# Designing a minibinder against a mycobacterial ESAT-6-like protein

The binder covered a long, mostly helical face of an ESAT-6-like protein from Mycobacteriales. Two stretches of target helix and the loop between them presented a strip of aromatic and aliphatic side chains, bordered by polar and charged ones. The starting design, an 81-residue minibinder, laid two helices along this strip.

Target sequence: MSDARTYDLPAMKQFVDDLDKQIRILTQMHENARGSAKTVRAGLTGKTGETFETKQSEWQQAGEERLEELRAMRDRVANAVKNYEGAERANGSMFQDL

Starting design: MEELAIEVLEALREEVEEFVEPLKSLDDLDEDEQKLIKEYLKMLEEVVKPIEELLEKLEKKKKKKKKKKKKKKKKKKKKKK

Computed backbone of the complex, before any changes:
């Protein structure tokens, strides 16, 4: 546990790449779904239209929150990779970089 | 961090299902309305595919790490330095 900070840089870079691709794909899909939702809402009337609009809005908001969480994870791992690569170049930083 | 990503991806999948289920339960739709909803549901199902693909990839890594931890107890390895 205490040395769980063993860095596997290729695996960390792959994880960043995987998250980045997922974020891009889901962001585009949520935007497409938002646009399509306007057409669907216009074709629905009464309570059915209200239900669709409410559920679509809730889904979009929840998705944006989750995408932000993925972005934060991607950024944290990407920063760790940068710091690790910088520490490899800076000899004698062992006490500071445990 | 993979464990946290798995949790977020599972939430995303669940949230799609939470949107899909009410749409499947809508009543009193005329033929044009049914067509609109059906096409939208089809699009929502496409959102799930990339989520499940990454989840499967991450779950395989998680299982591999658990096996590695069990083997570590038998190996003489300097975990504490």
């Amino acid at each position: 546990m205490s040395d769980a900070r063993t860095y596997d840089l290729p695996a960390m870079k792959q994880f960043v790449d995987d998250l980045d691709k997922q974020i891009r794909i889901l962001t585009q899909m949520h935007e497409n779904a938002r646009g399509s939702a306007k057409t669907v809402r216009a074709g629905l009337t009464g309570k059915t239209g209200e239900t669709f609009e409410t559920k679509q809005s809730e889904w979009q908001q929840a998705g944006e929150e989750r995408l932000e969480e993925l972005r934060a994870m991607r950024d944290r791992v990407a920063n760790a990779v940068k710091n690790y690569e910088g520490a490899e170049r800076a000899n004698g930083s062992m006490f500071q970089d445990l | 961090m993979e464990e946290l990503a798995i949790e977020v991806l599972e939430a995303l999948r669940e949230e799609v299902e939470e949107f899909v289920e009410p749409l499947k339960s809508l009543d009193d739709l005329d033929e044009d309305e049914q067509k609109l909803i059906k096409e939208y549901l089809k699009m929502l199902e496409e959102v799930v595919k990339p989520i499940e693909e990454l989840l499967e990839k991450l779950e395989k890594k998680k299982k591999k790490k658990k096996k590695k931890k069990k083997k570590k107890k038998k190996k003489k390895k300097k975990k504490k330095k």

All structures and binding effects here were computed, and none is an experimental finding. At each step, a script edited the incumbent, meaning the best design so far, and the variant was compared with it.

## The middle of the face

Step 1 made M43E and V47M, and predicted recognition of the target was poorer. Binder Met43 had rested against target Ala33 and Ser36, whereas glutamate hydrogen-bonded to Ser36 and the Ala33 backbone. Binder Met47 kept valine's contacts with target Met29 and Trp59 and added His30. Partly burying a charge may have cost more than the new bonds repaid.

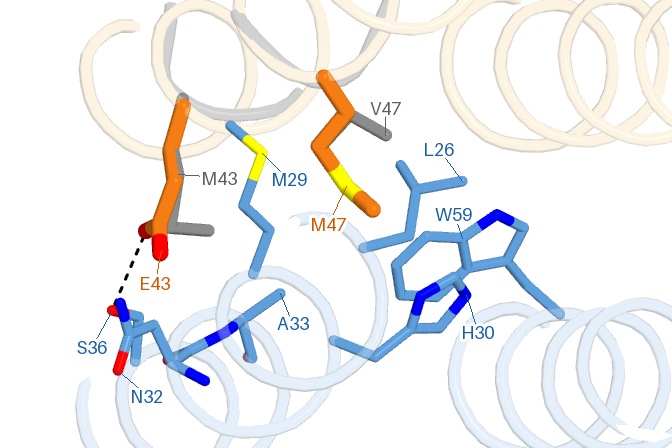
V47M and M43E near target Met29, His30, Ala33, Ser36 and Trp59, with old side chains gray, new ones orange and target residues blue. Dashes in these pictures mark polar contacts in a single prediction; only those that persist from model to model count as bonds in the text.

Step 2 combined L9S, A11K and Y40I, a probable severe impairment. Binder Leu9 had touched target Gln22, and binder Ala11 had touched target Arg66. Binder Tyr40 had lain among target Ala33, Ser36, Ala37, Val40 and Phe52, hydrogen-bonding to the Ala33 backbone. The variant could not be placed reliably on the target, so its contacts offered no explanation.

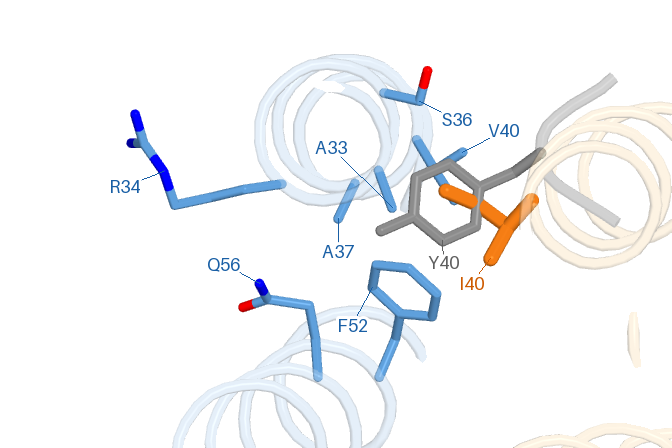
Y40I with target Ala33, Ser36, Ala37, Val40 and Phe52.

Step 3, V16T with V47I, was expected to come out behind the incumbent. Binder Thr16 still lay against target Trp59 and added a hydrogen bond to it, while binder Ile47 kept valine's partners. Elsewhere, contacts with target Phe52, Lys55 and Ala62 disappeared. The bond may not have paid for a polar group in a greasy spot.

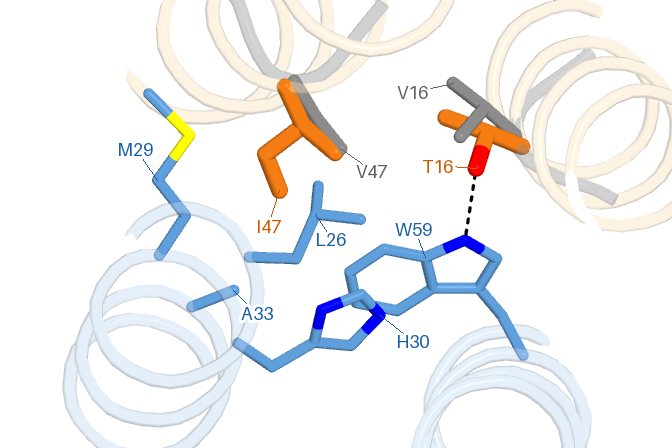
V47I and V16T near target Met29 and Trp59.

## The charged border and the loop

In step 4, the E15D, L26Y and E46D variant was predicted to recognize the target less well. Binder Asp15 kept the salt bridge to target Arg66 but, being shorter, missed Ala62. Binder Tyr26 lost leucine's hold on target Thr48 and Thr51, and binder position 46 still only grazed target Met29. The lost packing was a plausible cause.

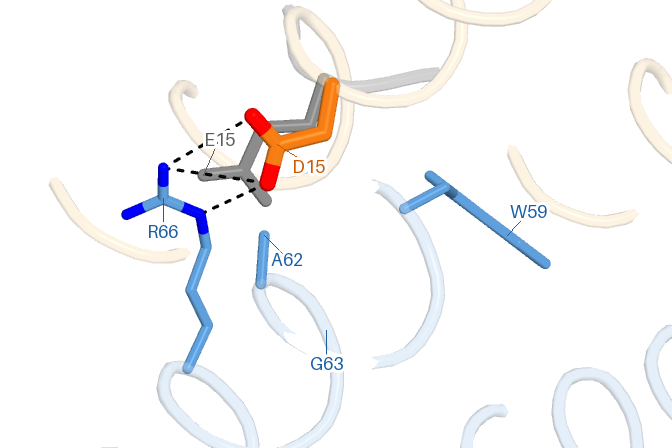
E15D beside target Ala62 and Arg66.

Step 5 brought P22D, V47I and K79F, a probable improvement. Binder Asp22 kept proline's contact with target Lys55 and added a salt bridge to it. Binder Ile47 again met target Met29 and Trp59, and binder position 79 had no lasting contact before or after. Binder Glu33 also gained a hydrogen bond to target Thr45. The charge pair was the likeliest contributor, though it was not isolated. All three edits were carried forward.

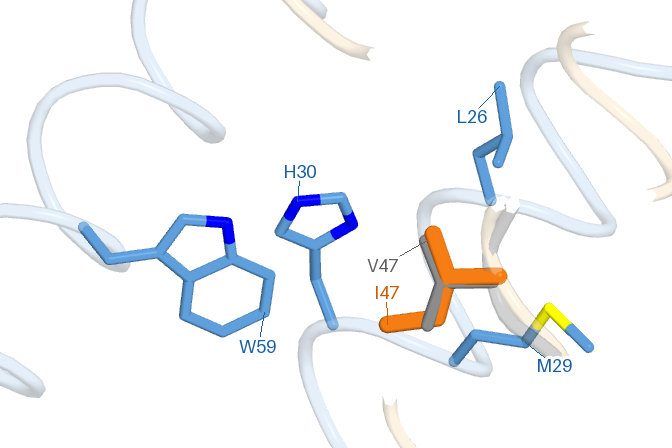
V47I with target Leu26, Met29, His30 and Trp59.

## The hydrophobic strip

Step 6, Y40I with K61Q, was predicted to trail the new incumbent. There, binder Tyr40 hydrogen-bonded to target Gln56 as well as the Ala33 backbone. Isoleucine, lacking a hydroxyl, lost both bonds and touched only target Ala37, Val40 and Phe52. Binder position 61 was marginal with either side chain, which pointed to the tyrosine as the main loss.

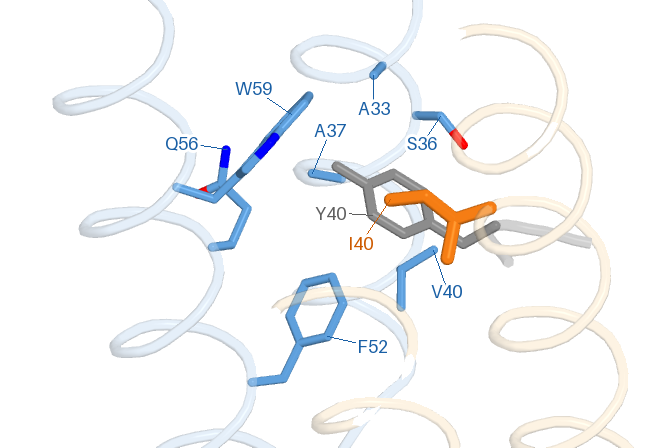
Y40I among target Ala33, Ala37, Val40, Phe52 and Gln56.

With V8A and L36Q in step 7, modelled recognition was poorer. Binder Val8 had spanned target Arg66, Glu69, Leu70 and Met73, but alanine reached only Leu70. Binder Leu36 had sat against target Gly43, which glutamine merely brushed, and the hydrogen bonds to target Thr45 vanished. Both edits removed nonpolar surface, probably loosening the fit.

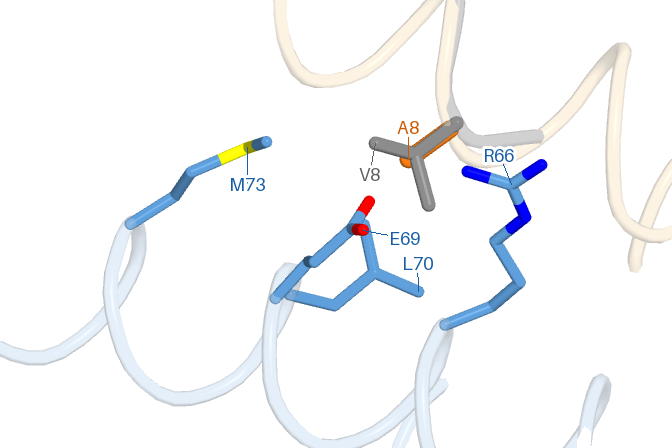
V8A near target Arg66, Glu69, Leu70 and Met73.

Step 8 paired L44M with I47Q, a probable impairment. Binder Met44 still met target Trp59, and binder Gln47 still met target Met29 and Trp59, although neighbouring contacts with target Leu26 and Gly63 dropped away. An amide without a hydrogen bond to the target may have been ill suited to this nonpolar patch.

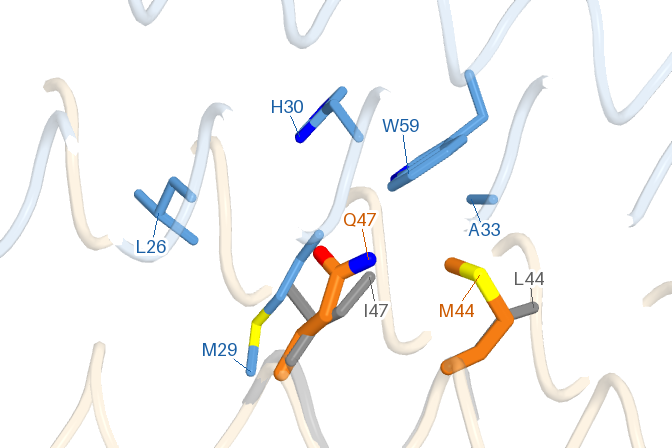
I47Q and L44M near target Met29 and Trp59.

Step 9, with I47L, I51M and K61P, was expected to fall behind the incumbent. Binder Leu47 and Met51 kept their predecessors' partners, but binder Pro50 lost target Met29. Binder Pro61 gave up lysine's faint contact with target Phe15. These small shifts explained little, though the new proline may have disturbed its helix.

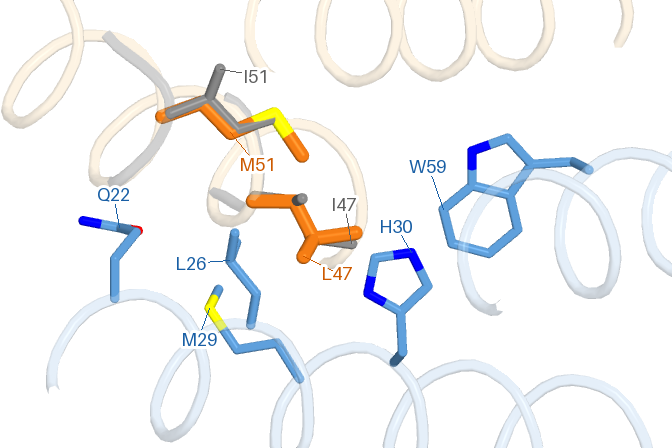
I47L and I51M near target Leu26, Met29 and Trp59.

In the L4I and Y40V variant of step 10, predicted recognition was much poorer. Binder Ile4 stayed on target Met73, although binder Met1 and Val8 left it. Valine at binder position 40 touched only target Val40 and made neither of tyrosine's hydrogen bonds, which suggested it was too small for the site.

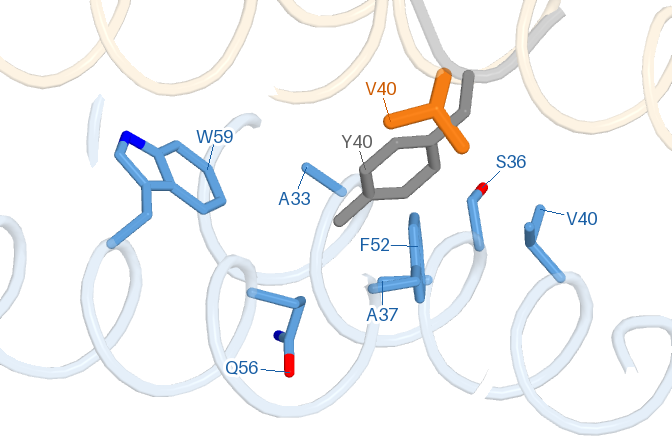
Y40V among target Ala33, Ala37, Val40, Phe52 and Gln56.

## Around target Asp18, Gln22 and Arg66

Step 11 introduced A11K and K61R, a probable improvement. Where binder Lys61 had only grazed target Phe15, arginine lay against target Gln14 and Phe15 and formed a salt bridge with Asp18. Binder Lys11 kept alanine's contact with target Arg66 but brought two positive charges close together. The arginine therefore seemed the likelier source of the gain. Both edits were carried forward.

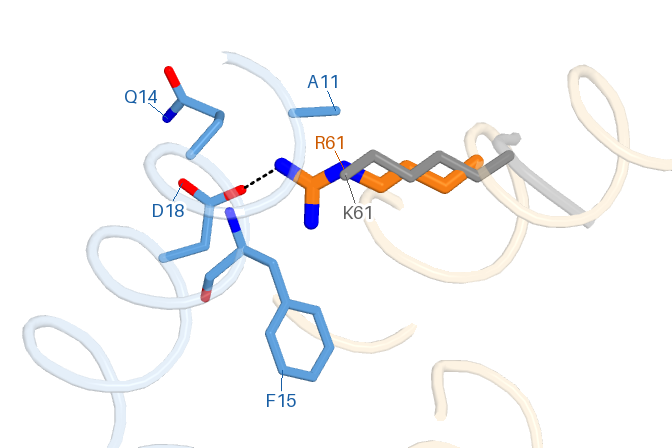
K61R beside target Gln14, Phe15 and Asp18.

Step 12, L9S with Y40I, was predicted to finish behind this incumbent. Binder Leu9 had come to rest on target Leu70, which serine scarcely reached. Binder Ile40 touched target Ser36, Ala37, Val40 and Phe52 but again lacked both hydrogen bonds. Either loss could have accounted for the decline.

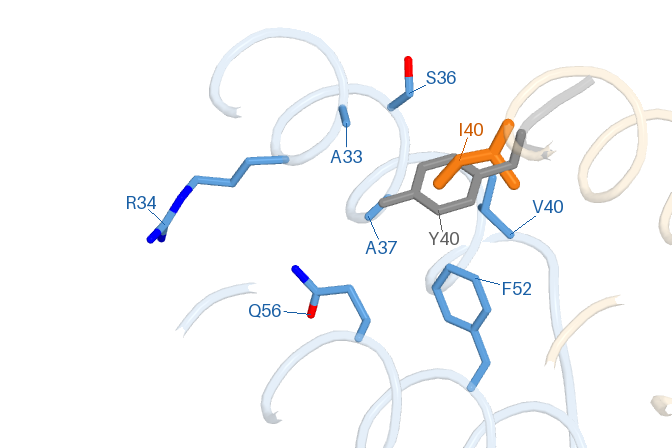
Y40I with target Ala33, Ser36, Ala37, Val40, Phe52 and Gln56.

With L9Y, L12N and R61V in step 13, computed recognition was far poorer. Binder Tyr9 stayed on target Leu70, while binder Asn12 kept target Arg66 but lost Gly63. Binder Val61 made none of arginine's contacts. A missing salt bridge and a polar group within the strip may have compounded each other.

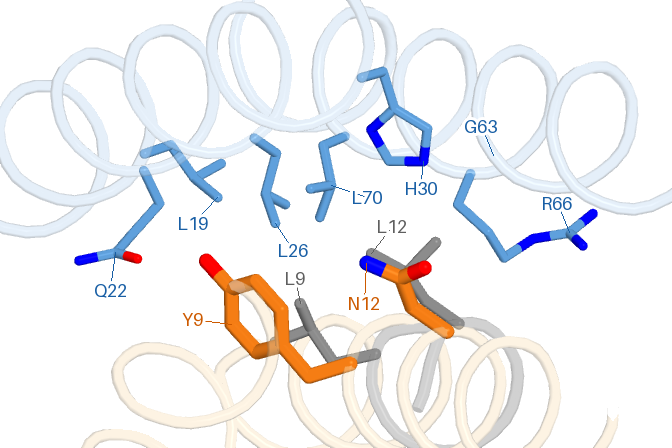
L12N and L9Y near target Gly63, Arg66 and Leu70.

Step 14 made E39S and P50R, a probable wash. Binder position 39 stayed clear of the target. Binder Arg50 covered target Ile25, Leu26 and Met29 as proline had, and a side-chain hydrogen bond to target Gln22 replaced the backbone one. Arginine's long aliphatic stem apparently stood in for the ring. Neither edit was kept.

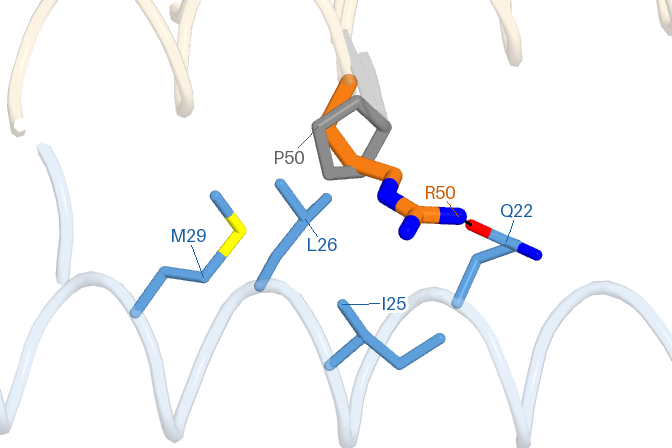
P50R with target Gln22, Ile25, Leu26 and Met29.

## The site between target Ala33 and Phe52, and its flanks

Step 15, combining V16T, Y40I and R61Q, was expected to land far behind the incumbent. Binder Thr16 again hydrogen-bonded to target Trp59, but binder Ile40 lost tyrosine's bonds, and neutral Gln61 on the binder only skimmed target Gln14 and Asp18. Weakening two distant anchors at once probably explained the size of the drop.

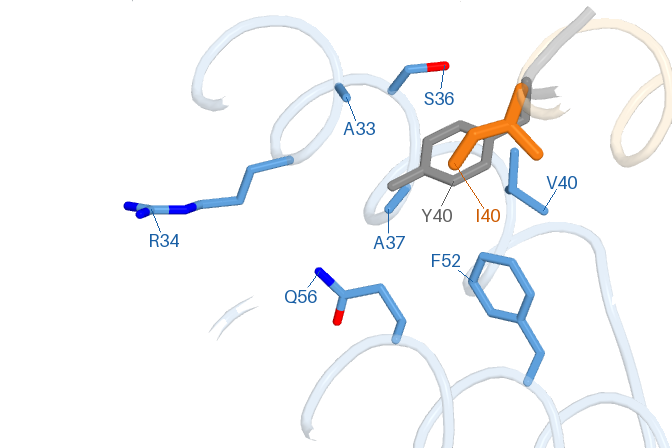
Y40I near target Ala33, Ala37, Val40, Phe52 and Gln56.

In step 16, the Y40V, E46V and P50I variant showed much poorer predicted recognition. Valine at binder position 40 again reached only target Val40, and binder Val46 lost glutamate's slight contact with target Met29. Binder Ile50 kept Met29 but let go of target Gln22, Ile25 and Leu26. The second helix thus seemed to lose its grip in two places.

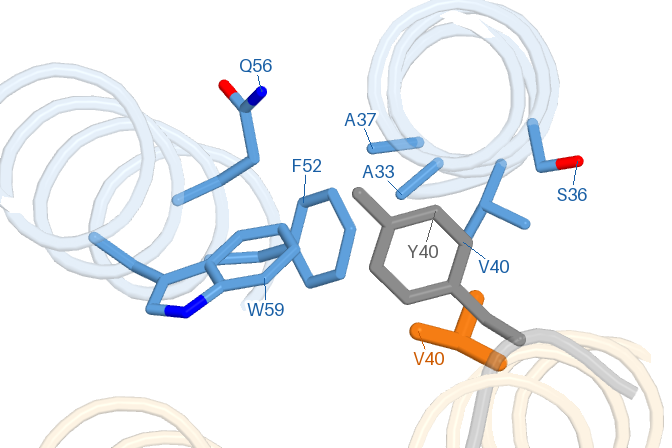
Y40V with target Ala33, Ser36, Val40, Phe52 and Gln56.

Step 17 joined Y40I, P50A and K57I, a probable severe impairment. Binder Ile40 lacked tyrosine's hydrogen bonds, binder Ala50 touched only target Met29, and binder Ile57 could not replace lysine's salt bridge to target Asp18. These losses along one helix probably added up.

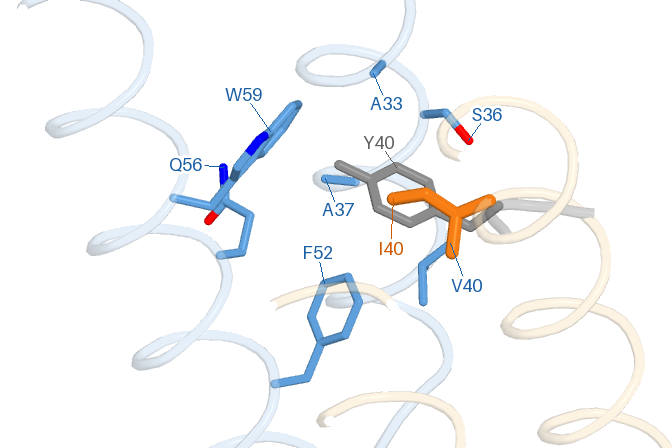
Y40I beside target Ala33, Ala37, Val40, Phe52 and Gln56.

## The resulting interface

The best design came from step 11 and carried A11K, P22D, V47I, K61R and K79F. It was predicted to bind better than the starting design, with a confidently modelled interface.

Final design: MEELAIEVLEKLREEVEEFVEDLKSLDDLDEDEQKLIKEYLKMLEEIVKPIEELLEKLEKRKKKKKKKKKKKKKKKKKFKK

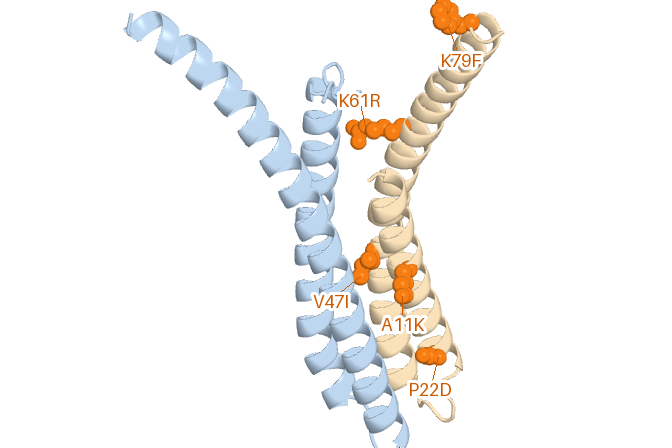
The final complex, with the target pale blue, the binder pale orange and side chains that differ from the start as orange spheres.

The predictions favored a hydrophobic core with complementary charges at its edges, although edits always came in groups, so individual roles remained inferences. The clearest preference was for tyrosine at binder position 40, filling the space between target Ala33 and Phe52 and hydrogen-bonding to Ala33 and Gln56. Every variant with isoleucine or valine there was predicted to do worse.

Along the strip, the favored binder residues were aliphatic: Val8, Leu9 and Leu12 near target Arg66 and Leu70, Val16, Leu44 and Ile47 around target Trp59, and Leu26 against target Thr48 and Thr51. Binder position 50 suited proline or arginine, either of which covered target Ile25, Leu26 and Met29 and bonded to Gln22. At the edges, the predictions favored binder Glu15 opposite target Arg66, binder Asp22 opposite target Lys55, and binder Lys57 and Arg61 opposite target Asp18.

They argued against shrinking the core side chains, removing the positive charges near target Asp18, and putting polar groups into the strip, even where these gained a hydrogen bond.